Client: An asparagine on one of the target's strands sits where my nanobody's CDR2 and CDR3 meet. The target is a helix-turn-helix transcriptional regulator from Chitinophagaceae.

Its sequence is: MYHAPLFICMKKRKPTKEDVRYLQDTLYVIGGKWRFLIMLSLAQGNNRFSDLKRSIAGITARTLSRELKALELNGIVIREMNNHDNTPDYNITIYCNSFDPVIQSMIDWGKQHRQNLKEAAKRTAAAKALSQPALTRTKKPR

The starting nanobody is: QVQLVESGGGLVQAEGSLRLSCLVSGDVYDLYDIGWYRQAPGKQREFVARIIGDGWKFYADSVRGRFTISKDNSKKTLYLQMGSLQPEDTAVYYCRLTLERSYWGQGTQVTVSS

A model of the two together, with the target as the first chain:
Amino acid sequence: MYHAPLFICMKKRKPTKEDVRYLQDTLYVIGGKWRFLIMLSLAQGNNRFSDLKRSIAGITARTLSRELKALELNGIVIREMNNHDNTPDYNITIYCNSFDPVIQSMIDWGKQHRQNLKEAAKRTAAAKALSQPALTRTKKPR
Amino acid sequence: QVQLVESGGGLVQAEGSLRLSCLVSGDVYDLYDIGWYRQAPGKQREFVARIIGDGWKFYADSVRGRFTISKDNSKKTLYLQMGSLQPEDTAVYYCRLTLERSYWGQGTQVTVSS
């Protein structure tokens, strides 16, 4: 069975050179393993460096520091000193709200993709069961 | 200038309820990212709850199910309904509005006696 979605990706018009440039700008800001995880953890209230590091499995302190700086330089994260104990506090900025439609689309696509993987696994298992020559199988009624 | 004023704190018995309010004044269009933090004596300030955007609500694990956050944009007011209060909820509660920077209120004391 051939894969039909390739033709759906080829919409009525080609992406322009500017479309590609804008996509590259987006990937520069949100690309990589850690940036969305950091943004989500900040939204969940993990505003201290130690809270962020604890909340993101597998991230090192060096990587977290580097990613926070990149997010800060792009206006996605703000770093402020806590008035009460003079420690840094990180938060997402109001500019970050422009990502809401992007984040929602990514979530929606991820849900669809996961369901597709589950359905593909079911088809593979069913095909393998039907091809086992050593077993007597009967088709069961629905 | 942007100012945040908390109210509604006080002394309450364990298992009791309180409702906190935070009035935002100044040139603020939308309470897009606004929430509650608290600080108990001798501890770091900690996150309690926040609303981001069109009602994405986040709660600290310690308060989930007991506290309810809400806002009224037309009144520029944030609320925290606190139920099933315990002595460990005793703290100064702060309102935080995030725009290009964070704006904080001066806090309201909540004391839960056993």

Consultant: That is target N91, numbering each chain sequentially rather than by an antibody scheme. Nearby, the site takes in strand residue E80 and helical patches around A43 and I94. All the structures and outcomes we discuss are computed, not measured.

Client: What does Y32V/R50D/R101H do, with a replacement in each CDR?

Consultant: Predicted binding is greatly reduced, and the variant has no reliable placement on the target. In the starting binder, Y32 lies against target N97 and hydrogen bonds to D100, while R50 bonds to target N91 and the backbone of L42 and A43. Binder R101 only grazes the target. Valine lacks tyrosine's hydroxyl, and aspartate cannot donate arginine's hydrogen bonds, so either could contribute.

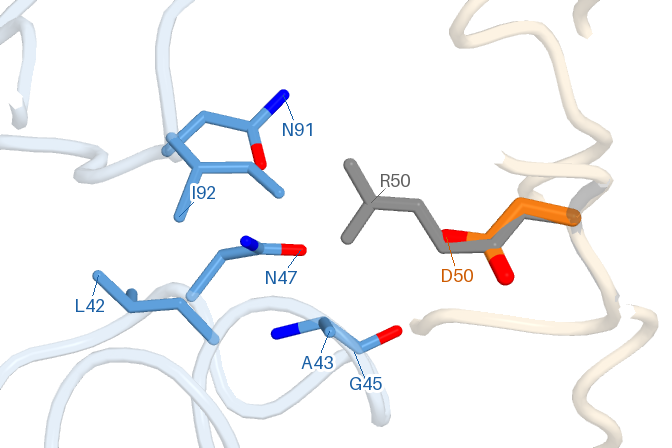
R50D is overlaid on the earlier pose near target L42, A43, N47 and N91, with the old side chain gray, the new one orange and target residues blue. Only one of the repeated predictions is pictured each time, with dashes for its possible hydrogen bonds; the description keeps to bonds found in a majority of the models.

Client: What about D33N, in CDR1?

Consultant: That brings a large predicted gain and becomes the current lead. The aspartate hardly reaches target N91 and I92, whereas the asparagine hydrogen bonds to N91 and the I92 backbone. Next door, binder Y32 gains packing against target T93 and I94 and a bond to the C96 backbone. Asparagine is similar in size but neutral and able to donate hydrogen bonds, which probably lets the loop settle more closely.

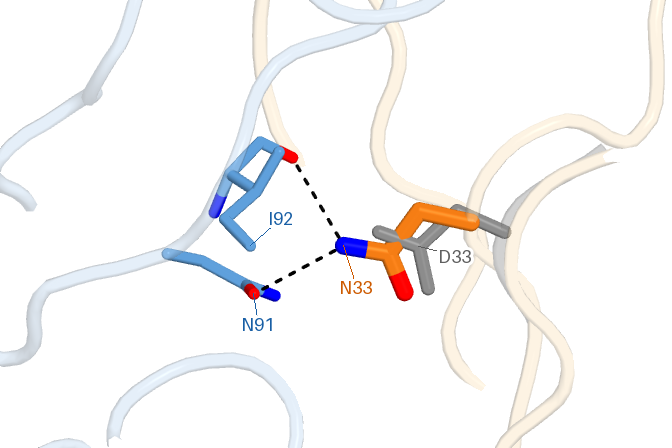
D33N is shown beside target N91 and I92.

Client: On that lead, how does D30K/Y32E/R96Y fare, in CDR1 and CDR3?

Consultant: It is much less likely to bind, by the model. Binder position 30 loses its contact with target I94. The glutamate at 32 touches target I94 and bonds to N97, but lacks the tyrosine's broad packing and its bonds to C96 and D100. At binder 96, salt bridges to target E80 and D89 give way to a hydrogen bond with N91, while binder N33 loses its own bond there. No single replacement can be assigned the loss.

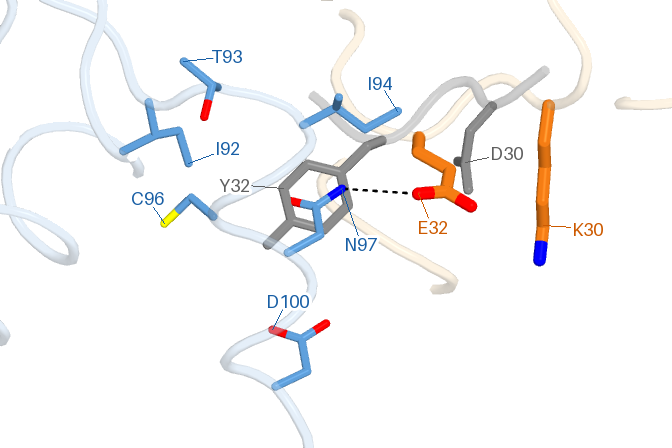
Y32E and D30K appear with target I94, C96, N97 and D100.

Client: And F58M, in CDR2?

Consultant: Predicted binding is reduced. The phenylalanine rests on target A43 and Q44, and methionine keeps only Q44. Binder W56 picks up A43, but Y32 loses its bonds to target C96 and D100. A flat ring may suit this helix end better than a flexible chain does.

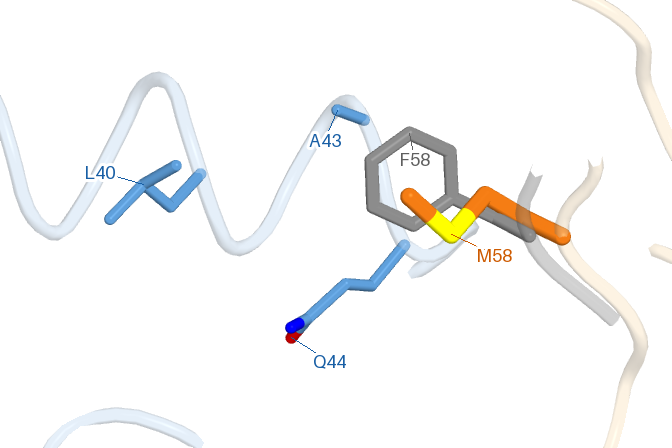
F58M is drawn with target L40, A43 and Q44.

Client: What happens with E100D, in the binder's CDR3?

Consultant: Predicted binding is essentially unchanged, so the current lead keeps its glutamate. Either acid only brushes target I78 and I94, so shortening the side chain while keeping the charge seems to disturb little.

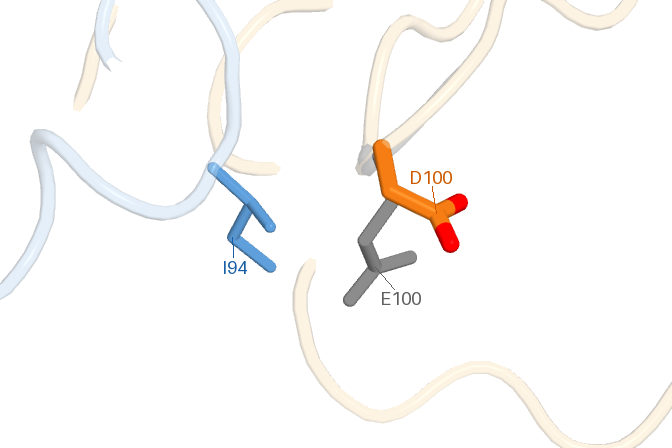
Binder E100D is shown near target I94.

Client: How about Y32W/R50Y/G53F, across CDR1 and CDR2?

Consultant: This is a large predicted loss, with no dependable bound arrangement. In the current lead, Y32 fits along the target from T93 to D100, R50 bonds to target A43, N47 and N91, and G53 sits just within reach of target D100. The new rings may crowd this surface or fail to replace its hydrogen bonds, though their effects cannot be separated.

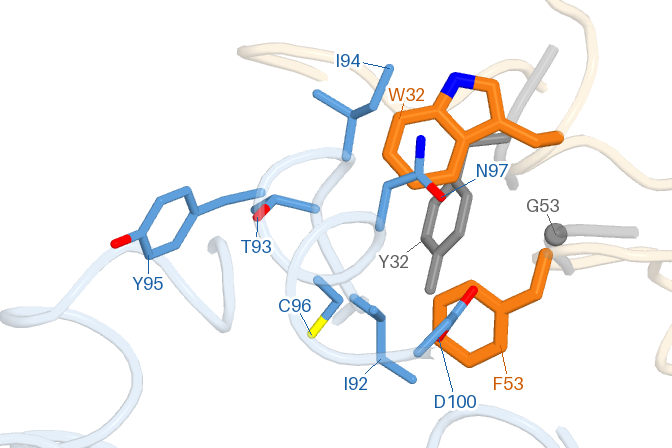
Y32W and G53F are superimposed on the earlier pose near target I94, C96, N97 and D100.

Client: What does S102V do alone, in CDR3?

Consultant: It is expected to hurt badly, and the model cannot settle on a complex. The serine hydrogen bonds to target E80 through both its backbone and its side chain. Valine removes the hydroxyl and puts a branched, nonpolar group beside a carboxylate, which suggests that this spot needs a small hydrogen bond donor.

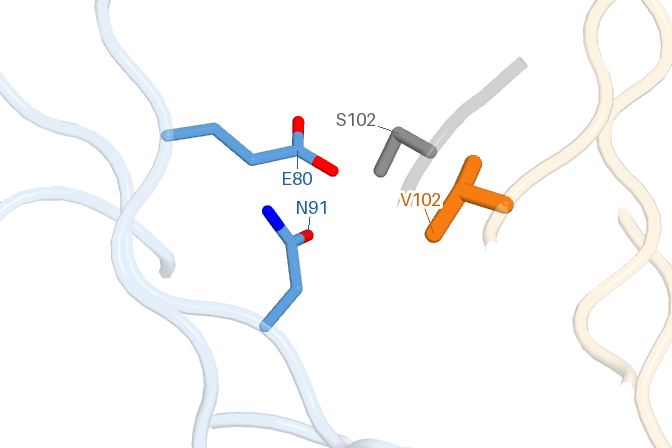
S102V appears with target E80 and N91.

Client: And Y32R/E100P/S102R, in CDR1 and CDR3?

Consultant: Predicted binding is sharply reduced, leaving no trustworthy placement. The variant gives up both the tyrosine ring along target T93 to D100 and the serine hydroxyl facing target E80. Binder E100 makes little contact, but proline could alter the loop's backbone. Any of these might be responsible.

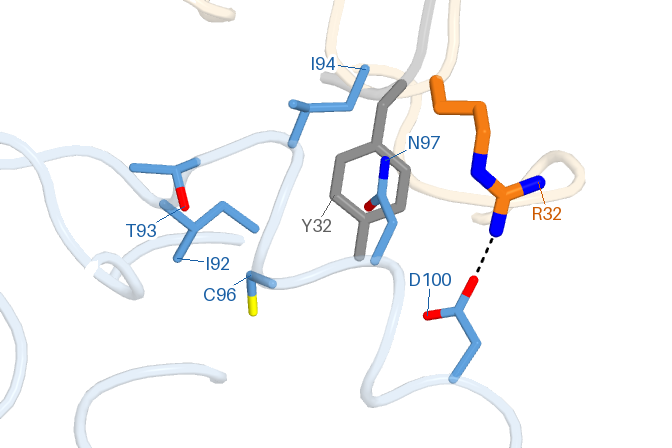
Y32R is shown with target T93, I94, C96, N97 and D100.

Client: What about D30I, in CDR1?

Consultant: Predicted binding is improved, and D30I joins D33N in the current lead. The contacts do not explain why: the aspartate lies against target I94, while the isoleucine only skims I94 and N97. One possibility is that removing a charge beside the nonpolar I94 lowers the cost of shedding water.

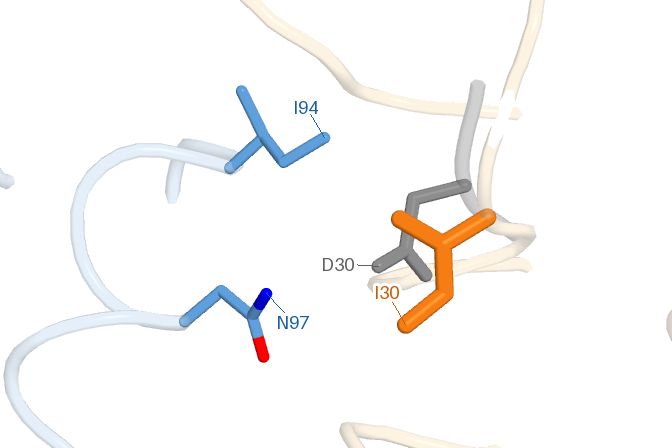
D30I is drawn beside target I94 and N97.

Client: How does D54K/G55N/R96S fare, in CDR2 and CDR3?

Consultant: It gives a predicted gain, and all three replacements carry forward. Binder positions 54 and 55 have no lasting target contact before or after. Serine at 96 gives up the arginine's salt bridges to target E80 and D89 and its packing on N91, and binder Q44 loses a bond to target R48. These losses do not account for the gain, and no replacement can be credited alone. The salt bridges do appear dispensable in this combination.

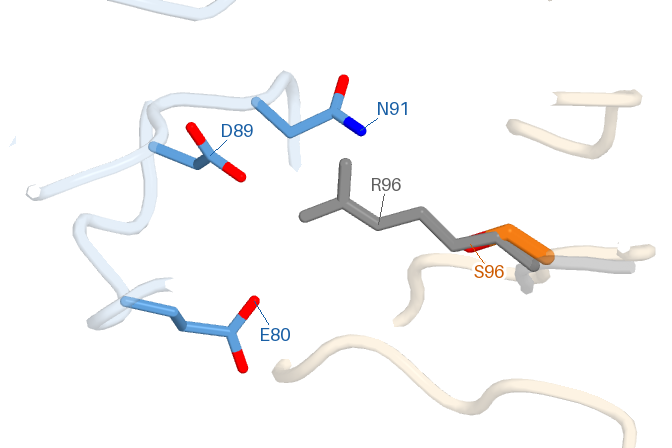
R96S is shown with target E80, D89 and N91.

Client: From there, what about F58L/L99Y/S102G, also in CDR2 and CDR3?

Consultant: By the model it is far less likely to bind, and no convincing complex emerges. In the current lead, F58 covers target A43 and Q44, L99 meets target I94 through side-chain packing and a backbone-to-backbone hydrogen bond, and S102 holds target E80. Losing the serine hydroxyl is a plausible cause, given S102V, but the other replacements may add to it.

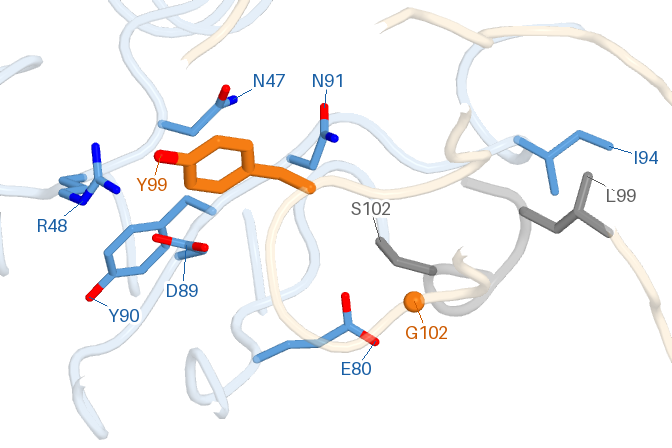
L99Y and S102G are laid over the earlier pose with target E80, N91 and I94.

Client: And N33S/T98G/E100D, in CDR1 and CDR3?

Consultant: The predicted loss is large, and the binding geometry becomes uncertain. Binder N33 and T98 both hydrogen bond to target N91 in the current lead. Serine has a shorter reach than asparagine, and glycine has no side chain to offer. Since E100D alone makes little difference on an earlier lead, suspicion falls on the pair around N91.

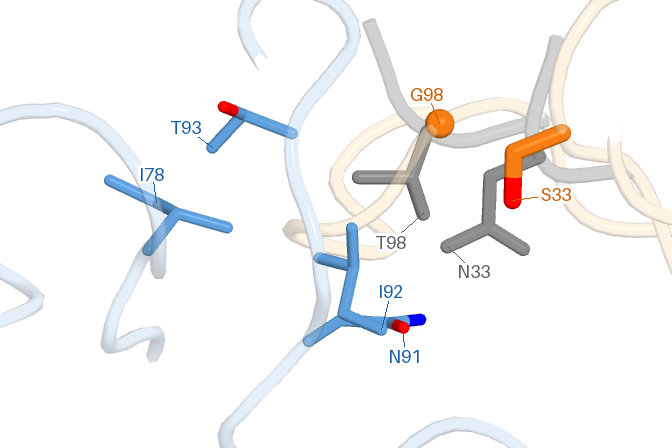
T98G and N33S are overlaid on the earlier pose near target I78, N91, I92 and T93.

Client: What does F58L do by itself?

Consultant: It is expected to hurt, though less than the combination containing it. Leucine still contacts target A43 and Q44. Elsewhere, binder Y32 loses its bonds to target C96 and D100, and new contacts, including a salt bridge from binder R45 to target D89, do not compensate. Methionine at 58 costs the same Y32 bonds, so the phenylalanine ring may help set the angle of the whole nanobody.

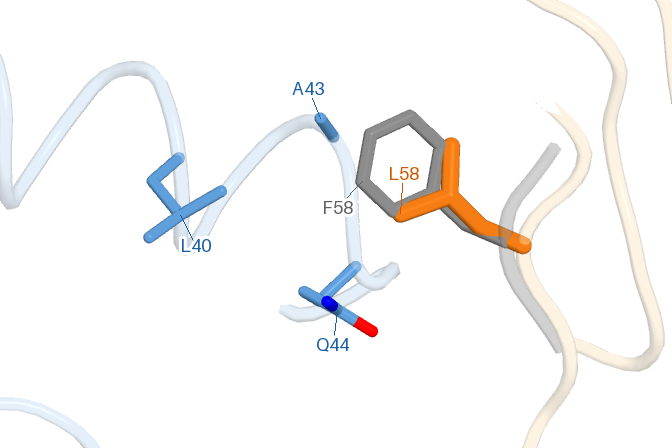
F58L appears beside target L40, A43 and Q44.

Client: How about Y32N/R50D/F58H, in CDR1 and CDR2?

Consultant: Predicted binding is heavily reduced, with no clear docking position. Asparagine is probably too short to span the tyrosine's patch from target T93 to D100. Aspartate brings negative charge where arginine bonds to the backbone of target L42 and A43, and histidine offers target A43 and Q44 a smaller, more polar ring. Their individual shares are unknown.

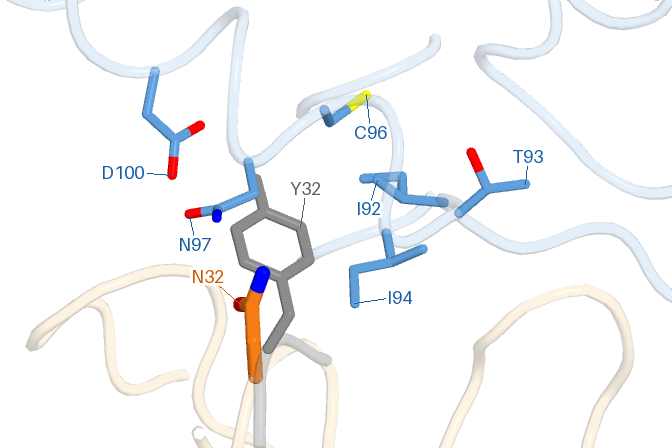
Y32N is superimposed on the earlier pose with target T93, I94, C96, N97 and D100.

Client: And L99G, in CDR3?

Consultant: That is a large predicted loss. Leucine's packing and backbone hydrogen bond with target I94 dwindle to glancing contact with T93 and I94. Binder N33 finds new bonds, but Y29 loses target I94 and Y32 loses its bond to target C96. Glycine could in principle make the same backbone bond, so the leucine side chain probably helps hold the backbone in place.

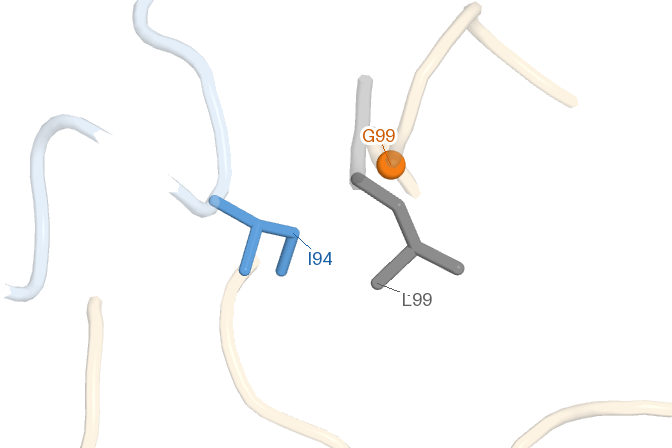
L99G is shown next to target I94.

Client: Which design comes out best overall?

Consultant: The one carrying D30I/D33N/D54K/G55N/R96S. Its predicted binding is greatly improved over the start, and its interface is modelled with confidence.

Its sequence is: QVQLVESGGGLVQAEGSLRLSCLVSGDVYILYNIGWYRQAPGKQREFVARIIGKNWKFYADSVRGRFTISKDNSKKTLYLQMGSLQPEDTAVYYCSLTLERSYWGQGTQVTVSS

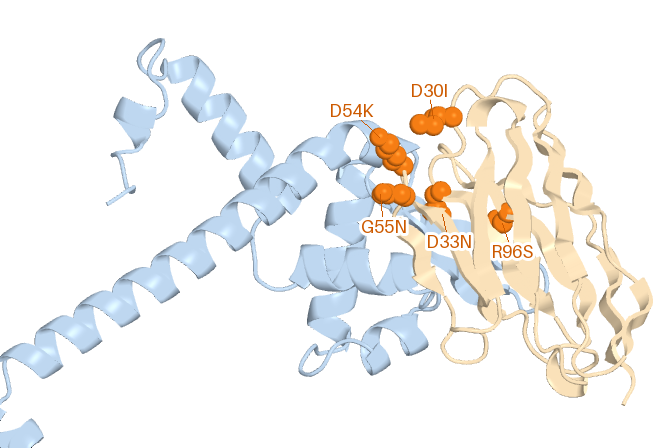
The final complex shows the target in pale blue and the binder in pale orange, with side chains that differ from the start as orange spheres.

Client: So what does this target want from a binder?

Consultant: The predictions favor a neutral amide at binder 33 for target N91 and the I92 backbone, serine at 102 for target E80, leucine at 99 against target I94, and phenylalanine at 58 over target A43 and Q44. They also prefer isoleucine to aspartate at 30, which rests against target I94 in the final model. Single replacements support each of these.

Binder Y32 along target T93 to D100, R50 donating bonds to the target's L42 and A43 backbone, and T98 at target N91 also look worth keeping, although they change only in combinations. There appears to be more freedom at binder 54, 55 and 96, and either acid serves at 100. The predictions argue against removing the hydroxyl at 102, cutting 99 back to glycine, trading the ring at 58 for a chain, or replacing several of these contact residues at once.